Researcher: What surface of the target, the enamine deaminase RidA from Actinomycetes, is the nanobody to cover?

Modeller: A strand and loop near the N terminus, the end of a helix, and a second loop nearby. The structures and changes in binding here are all computed, and none is measured.

Researcher: The target sequence is: MLVAKINERLSDIPGVAPGFGYAHAVTTSNGLAFVSGQIAVDADGNLVGANDLAAQTRQALTNLQNVLHALGADWTDLVKLTWFVTDTSGLQDLRDVRDEFLRPALGDQPNPASSLVQVAGLFRPEFLVEVEAVVAVGESGR

The starting nanobody is: QVQLQESGGGLVQAGGSLRLSCAASGNIRSFRWVGWYRQAPGKEREFVAAIYSKGGTNYADSVKGRFTISRDNAKNTVYLQMNSLKPEDTAVYYCASDPFKYWGQGTQVTVSS

Modelled complex:
């Protein structure tokens, strides 16, 4: 019988702007990590890709990649992605960028579980996309 | 407990090079990442570069193309090769690791104009 407990709270991630009062990832003792929603800011907290869904998606996924690496994980360890967008028109741009990150890492493996929802707004009105993740973590880097 | 120790700082003319070392007392492969941060007087600490256990490196935009991070697992050491140094690179450089539980003491880099 497993009793899930909080293992680590990772607030500072190399190359990712610090969160405002939240951890970028929380790991549990049963091998899952929960990654906070990533938005289109660079390491200094500046918006990347004003009015450009593809550019914002690329920056958000770059931030997610940095969080995964800081956890000792990579794209093959993704369990689920959840996407929040402010506008569902033009989603093919988001999907194309997603595949730029996932296909090289996954090869022929299926994508992780995925949800995408339209929301009324994100943290600030200039953000078009946010992505959060659930990740499998552990000592096995093999 | 793992300890990190920086070395290789010093005074160098603009345009010059230095190589910083971060030696670990434990197995460096057990770290999910090893990174370099720097802090200039009166400024906040900023990210410089990281090398990850699952592969890959990451660099701050201000150092891309000039700095290279590398790892020698046999020596339990991470290196930061700093080329084309500028006065703006003057700072105390800190080695850090996962998840910021381990920090070195810092090594001073001073770049004269």
């Amino acid at each position: 019988m497993l009793v899930a407990k909080i293992n680590e709270r990772l607030s500072d991630i190399p190359g990712v702007a610090p969160g405002f009062g939240y951890a970028h990832a929380v790991t549990t003792s049963n091998g899952l990590a929960f990654v906070s929603g990533q938005i289109a800011v660079d390491a200094d907290g500046n918006l990347v890709g004003a009015n450009d869904l593809a550019a914002q998606t690329r920056q958000a996924l770059t931030n997610l990649q940095n969080v995964l690496h800081a956890l000792g994980a990579d794209w093959t360890d993704l369990v689920k992605l959840t996407w929040f967008v402010t506008d569902t028109s033009g989603l093919q741009d988001l999907r194309d960028v997603r595949d730029e990150f996932l296909r090289p890492a996954l090869g022929d493996q299926p994508n992780p579980a995925s949800s995408l929802v339209q929301v009324a707004g994100l943290f600030r009105p200039e953000f078009l996309v946010e992505v959060e993740a659930v990740v499998a973590v552990g000592e096995s880097g093999r | 407990q793992v300890q990190l120790q920086e070395s290789g700082g010093g005074l160098v003319q603009a345009g010059g090079s230095l190589r910083l070392s971060c030696a670990a007392s434990g197995n460096i492969r057990s770290f999910r990442w090893v990174g370099w941060y720097r802090q200039a007087p009166g400024k906040e600490r900023e990210f410089v570069a990281a090398i990850y256990s699952k592969g890959g490196t990451n660099y701050a935009d201000s150092v891309k193309g000039r700095f290279t991070i590398s790892r020698d697992n046999a020596k339990n050491t991470v290196y930061l090769q700093m080329n084309s140094l500028k006065p703006e690179d003057t700072a105390v450089y800190y080695c850090a690791s996962d998840p910021f539980k381990y920090w070195g003491q810092g090594t001073q880099v001073t770049v004269s104009s």

Numbering runs sequentially along each chain, with no antibody scheme. The start is our first baseline and has no reliable pose. What does Y52N+K101R do?

Modeller: Predicted affinity falls. The binder trades an aromatic ring for a small amide in CDR2 and keeps a positive charge in CDR3. Neither version docks convincingly, so contacts cannot explain the drop.

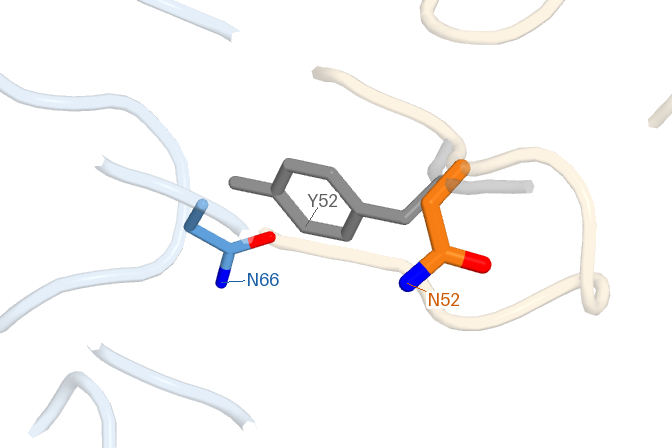
Y52N near target Asn66, with the old binder laid onto the new pose, the old side chain gray, the new one orange and target residues blue. Dashes in these pictures mark polar contacts in a single prediction; the discussion ignores those that don't recur across predictions.

Researcher: And G56F+K101R?

Modeller: Predicted affinity rises sharply, and both mutations enter the baseline. A defined pose appears, with CDR2's Phe56 against target His69 and Asp74, while Arg101 only grazes target Asp12. The ring plausibly supplies packing surface that glycine lacks, though neither mutation is tested alone.

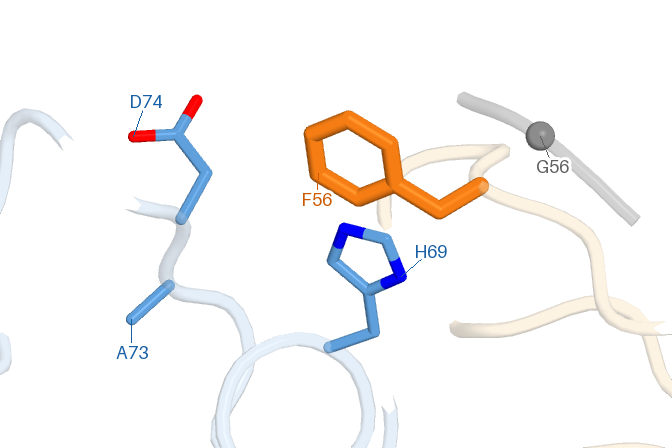
G56F beside target His69, Ala73 and Asp74.

Researcher: What about S30D+F56H?

Modeller: It ranks far lower, with no dependable pose. CDR1's Ser30 only brushed target Arg142, whereas Phe56 packed on the target. A more polar ring may serve less well there, but the added negative charge could also matter.

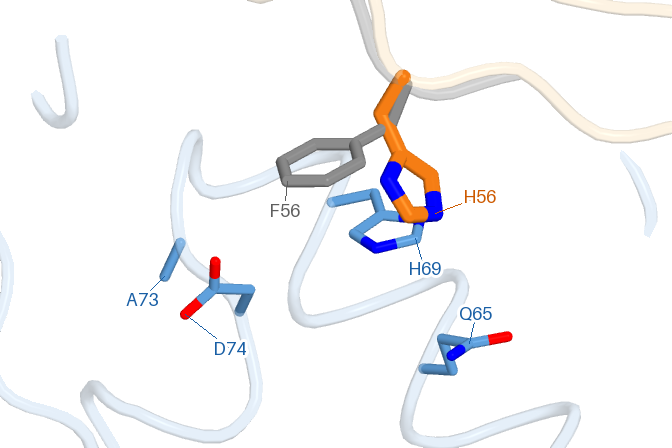
F56H laid onto the earlier pose, near target His69 and Asp74.

Researcher: How does W33Y+K54N fare?

Modeller: Predicted affinity is much lower, and the placement becomes uncertain. In the baseline, CDR1's Trp33 rests on target Pro14, and CDR2's Lys54 packs on target Gly72 and hydrogen-bonds to its backbone. Asparagine may be too short to do the same.

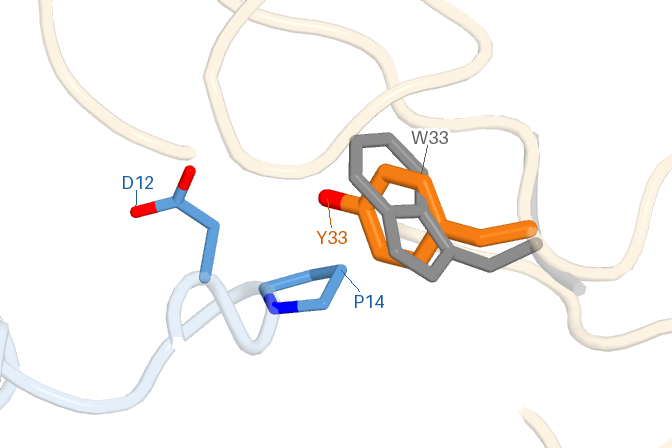
W33Y laid onto the earlier pose, near target Asp12 and Pro14.

Researcher: And W33N+S53T?

Modeller: Predicted affinity increases greatly, and the baseline takes on both. Asn33 keeps the contact with target Pro14, adds packing on Ala70 and hydrogen-bonds to its backbone. CDR2's Thr53 skims target residues His69 to Gly72, where serine brushed only Gly72.

The framework shifts too: Tyr37 bonds to the backbone of target Gly15, Phe47 moves from target Pro14 to Ala43, and Glu46 nears the like-charged target Asp44. Binder Arg32 stops packing on target Leu10, and Phe56 on target Asp74. A smaller residue 33 may let the binder settle differently, though the pair shares the credit.

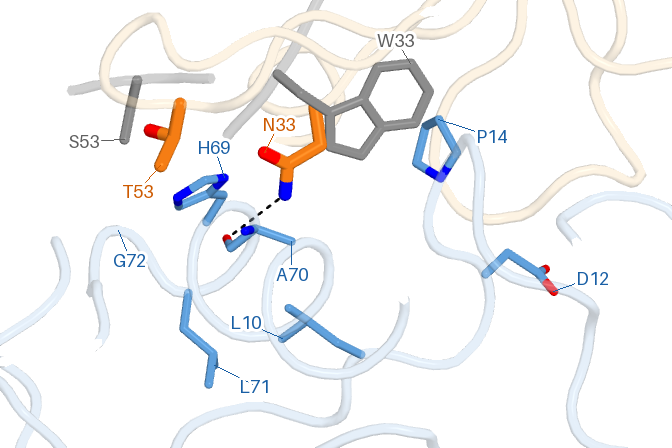
W33N and S53T with target Pro14 and His69 to Gly72.

Researcher: What happens with F56I+P99T?

Modeller: This round is predicted to impair binding. Ile56 still meets target His69, and CDR3's Thr99 grazes target Arg9 as well as the Asp12 that proline touched. Binder Arg101 gains a salt bridge to Asp12, but binder Asp98 loses its contact there and its hydrogen bond to the backbone of target Ser11. Proline's rigidity may have held CDR3 in place.

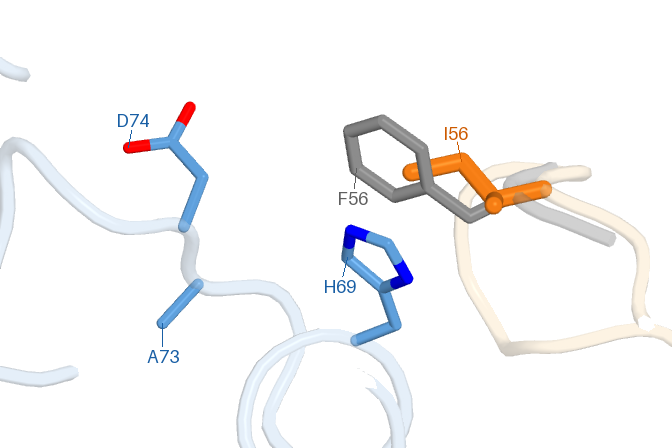
F56I beside target His69, Ala73 and Asp74.

Researcher: What about N33W+F56G?

Modeller: Predicted affinity falls steeply, and no trustworthy pose remains. These reversions remove the amide that bonded to target Ala70 and the ring on target His69. The retained Thr53 and Arg101 apparently cannot make up for that.

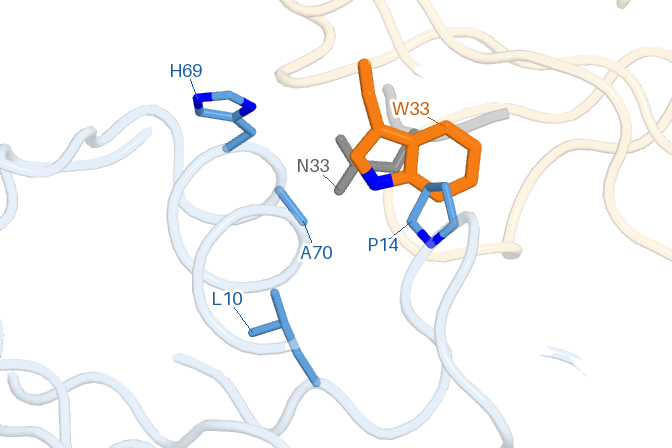
N33W near target Pro14, His69 and Ala70.

Researcher: And R32W+N33I?

Modeller: It ranks much lower and cannot be placed reliably. CDR1's Arg32 formed a salt bridge with target Glu8, which tryptophan cannot do, and isoleucine's side chain cannot hydrogen-bond to target Ala70. Either loss could be responsible.

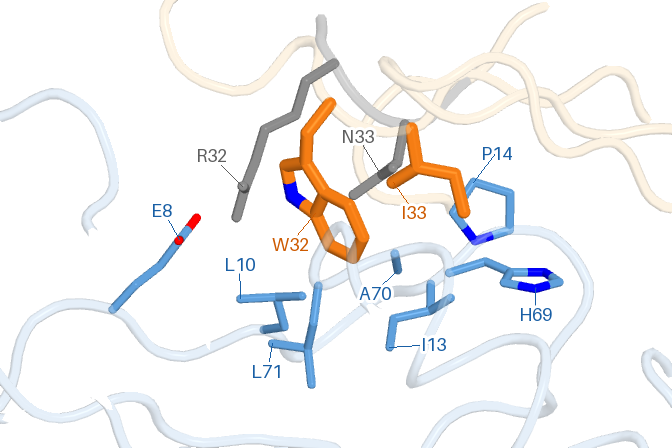
R32W and N33I laid onto the earlier pose, near target Glu8, Pro14 and Ala70.

Researcher: How about F56G+D98N?

Modeller: Predicted affinity decreases greatly, and the binder sits in a different pose. Gly56 leaves target His69 and just touches Pro104, while Asn98 leaves target Ser11 and Asp12 to graze Gly72. Removing a negative charge beside Asp12 might seem helpful, but any benefit is hidden by the move.

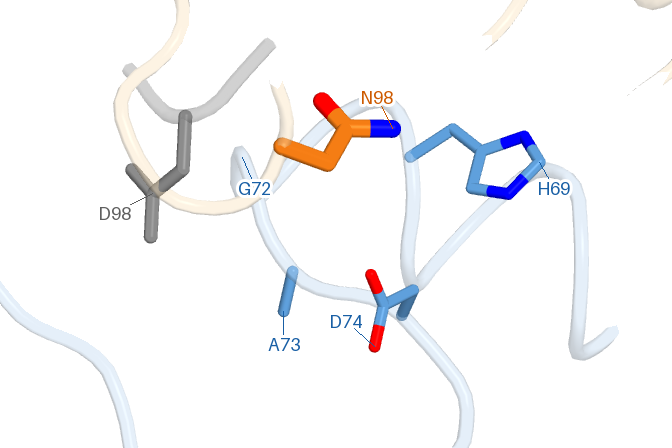
D98N near target His69 and Gly72, with the old binder laid onto the new pose.

Researcher: What does N33W+F56I give?

Modeller: Far lower predicted affinity, without a settled pose. Ile56 could still reach target His69 when paired with P99T, so suspicion falls on the bulky Trp33 and the lost bond to target Ala70.

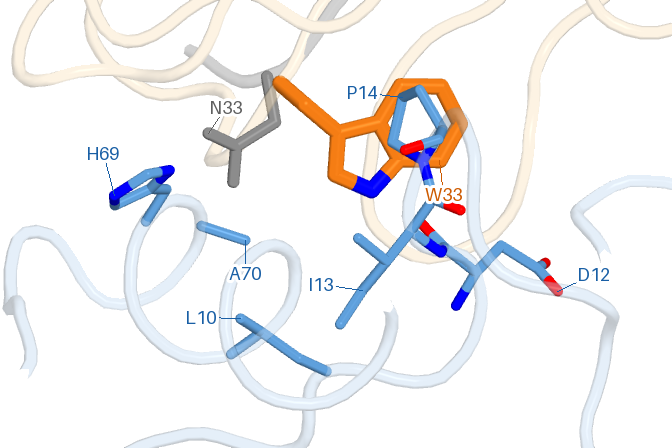
N33W laid onto the earlier pose, near target Pro14 and Ala70.

Researcher: And N58Q+D98R?

Modeller: The pair is predicted to impair binding severely, leaving the docking uncertain. CDR2's Asn58 only skimmed target Pro14, Gly15 and Asn66. Arg98 would complement target Asp12 in charge, but may be too long to replace aspartate's bond to target Ser11.

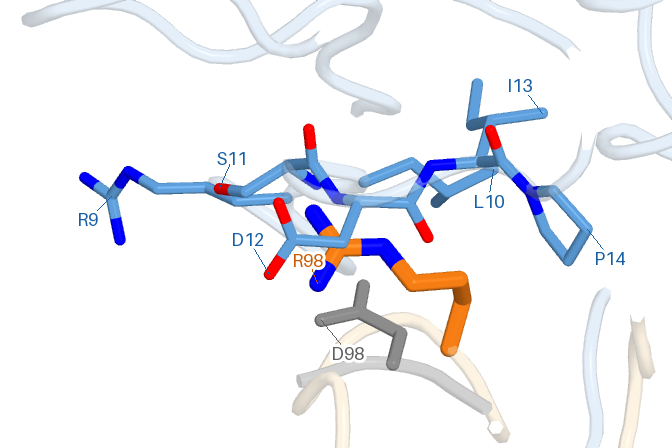
D98R laid onto the earlier pose, near target Ser11 and Asp12.

Researcher: What about N58L+F100M?

Modeller: Predicted affinity is lower. Leu58 packs on target Gly15 and Asn66 more fully than asparagine did. But CDR3's Phe100 lay against target Asp12 and Pro14, with a backbone hydrogen bond to Asp12, and Met100 merely brushes Asp12. Binder Asp98 also loses its contacts, so the CDR3 losses seem to outweigh the gain.

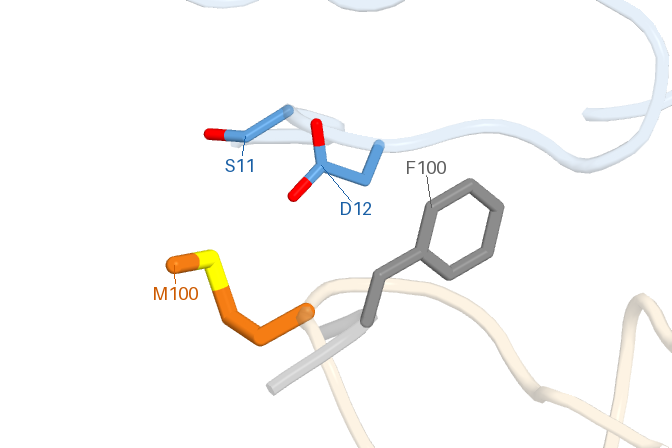
F100M near target Ser11 and Asp12, with the old binder laid onto the new pose.

Researcher: How does R32Y+F56Y do?

Modeller: Predicted affinity falls a long way, and no clear pose emerges. Tyr56 keeps a ring that could meet target His69, while Tyr32 gives up the charge that paired with target Glu8. That makes position 32 the likelier cause, though it is not isolated.

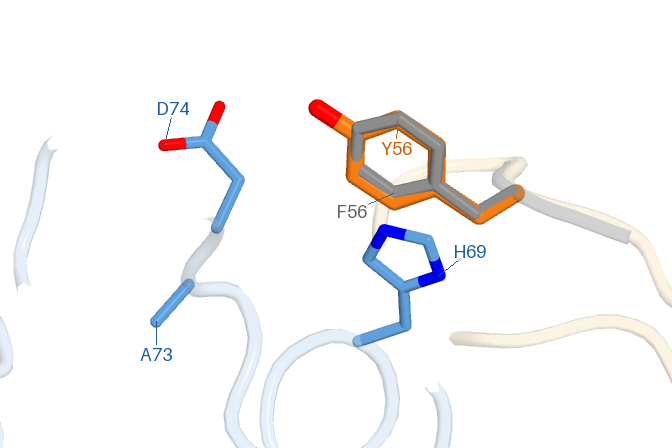
F56Y laid onto the earlier pose, near target His69 and Asp74.

Researcher: And Y52I+F56L?

Modeller: It ranks far lower, with its placement in doubt. Binder Tyr52 hydrogen-bonded to the backbone of target Pro14 and packed on Asn66, His69 and Ala70, linking loop and helix. Isoleucine lacks its reach and polar tip, and Leu56 removes the other ring on His69.

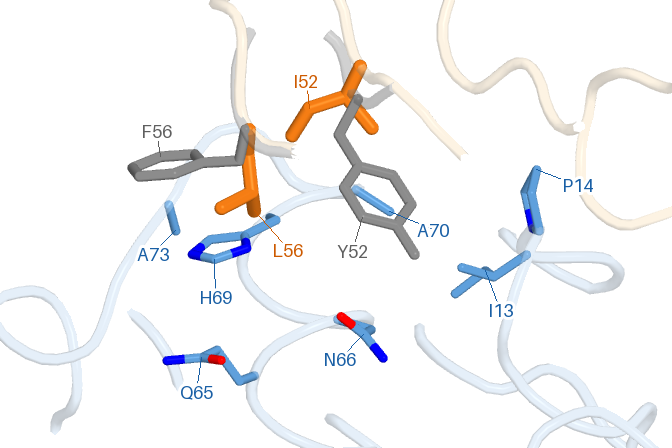
Y52I and F56L laid onto the earlier pose, near target Pro14, Asn66, His69 and Ala70.

Researcher: What comes of F56Y+D98W?

Modeller: Predicted affinity decreases. Tyr56 keeps target His69 and adds packing and a hydrogen bond with target Asp74, and binder Arg101 forms a salt bridge with target Asp12. However, Trp98 lacks the bond to target Ser11 and packs on Asp12 and Pro14, both of which binder Phe100 loses. The new ring appears to displace the existing one.

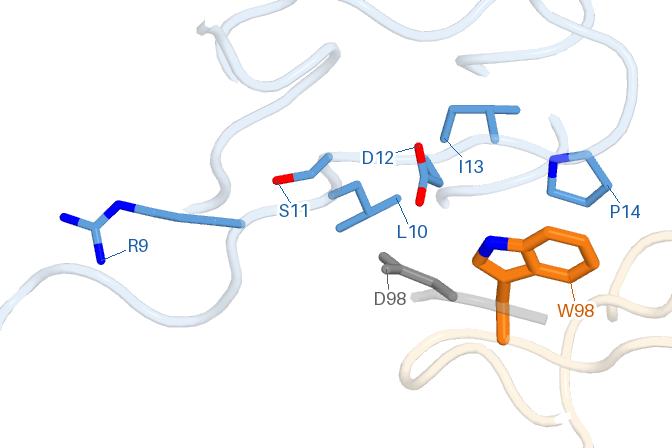
D98W beside target Ser11, Asp12 and Pro14.

Researcher: And F56Y+D98F?

Modeller: This also ranks lower. Tyr56 and Arg101 make the same new bonds, and Phe98 lies along target Asp12, Ile13 and Pro14. Again the bond to target Ser11 and Phe100's contacts disappear, suggesting that the two rings compete for one patch.

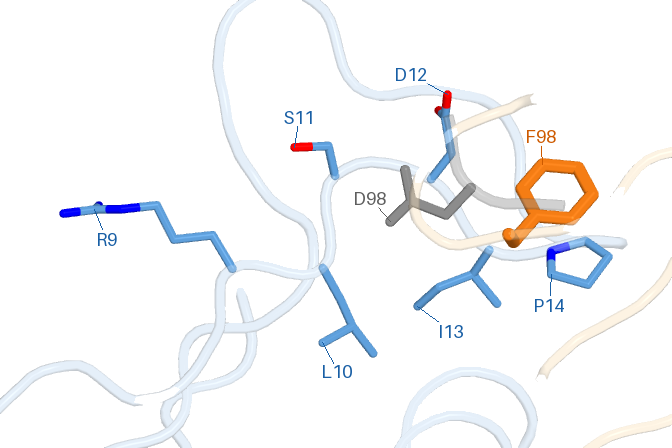
D98F beside target Asp12, Ile13 and Pro14.

Researcher: What about F56I+P99I?

Modeller: Predicted affinity is much lower, and the pose is unresolved. Ile56 stayed on target His69 when residue 99 was threonine, which points to Ile99. Pro99 hardly touched target Asp12, so its contribution may be loop shape more than contact.

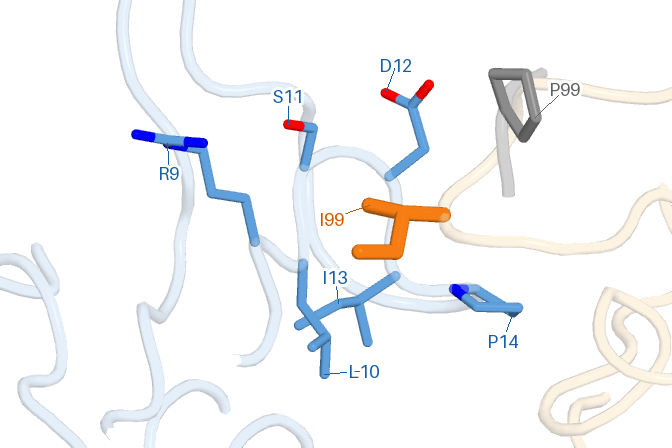
P99I laid onto the earlier pose, near target Arg9 and Asp12.

Researcher: And Y52W+F100M?

Modeller: Predicted affinity falls sharply. Trp52 keeps tyrosine's backbone bond to target Pro14 and its packing on the helix. Met100 packs on target Asp12 and Pro14 but lacks the backbone bond to Asp12, and binder Asp98 loses its contacts, as it did with the earlier Met100. The contacts do not fully explain so large a drop.

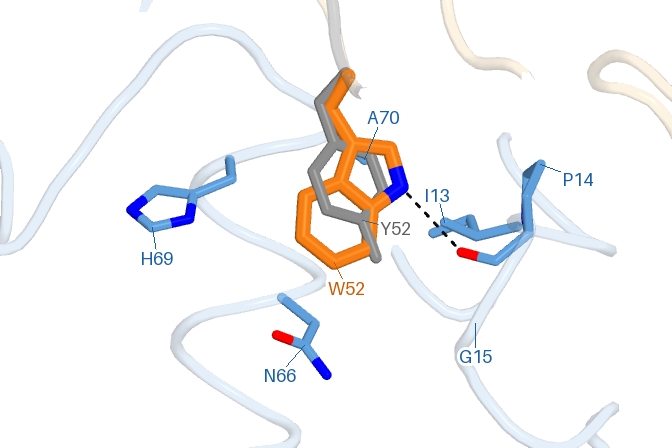
Y52W beside target Pro14, Asn66, His69 and Ala70.

Researcher: Which design comes out best?

Modeller: The one carrying W33N+S53T+G56F+K101R. It ranks far higher than the start, and its predicted interface is confident.

Its sequence is: QVQLQESGGGLVQAGGSLRLSCAASGNIRSFRNVGWYRQAPGKEREFVAAIYTKGFTNYADSVKGRFTISRDNAKNTVYLQMNSLKPEDTAVYYCASDPFRYWGQGTQVTVSS

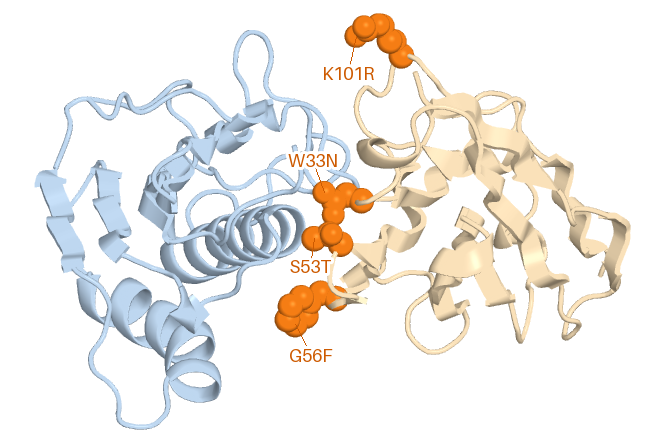
The whole final complex, with the target pale blue, the binder pale orange and side chains that differ from the start as orange spheres.

Researcher: So what does this target want from a binder?

Modeller: The predictions favor hydrogen bonds to its backbone, with aromatic packing around them. At the helix, that means a small amide at binder position 33 for target Ala70, tyrosine at 52 spanning helix and loop, a long polar lysine at 54 for target Gly72, and phenylalanine at 56 on target His69. Along the N-terminal stretch, they favor a positive Arg32 for target Glu8 and an intact Asp98, Pro99 and Phe100 against target Ser11, Asp12 and Pro14. Framework Tyr37 and Phe47 extend the interface to target Gly15 and the loop at Ala43.

They disfavor bulky or greasy residues at 33, uncharged rings at 32, glycine at 56, a competing ring at 98, and replacing Pro99 or Phe100. Mutations came in pairs, so each single preference is an inference. Still, no variant that gained a salt bridge to target Asp12 at the cost of CDR3's hydrogen bonds to that loop is predicted to improve binding.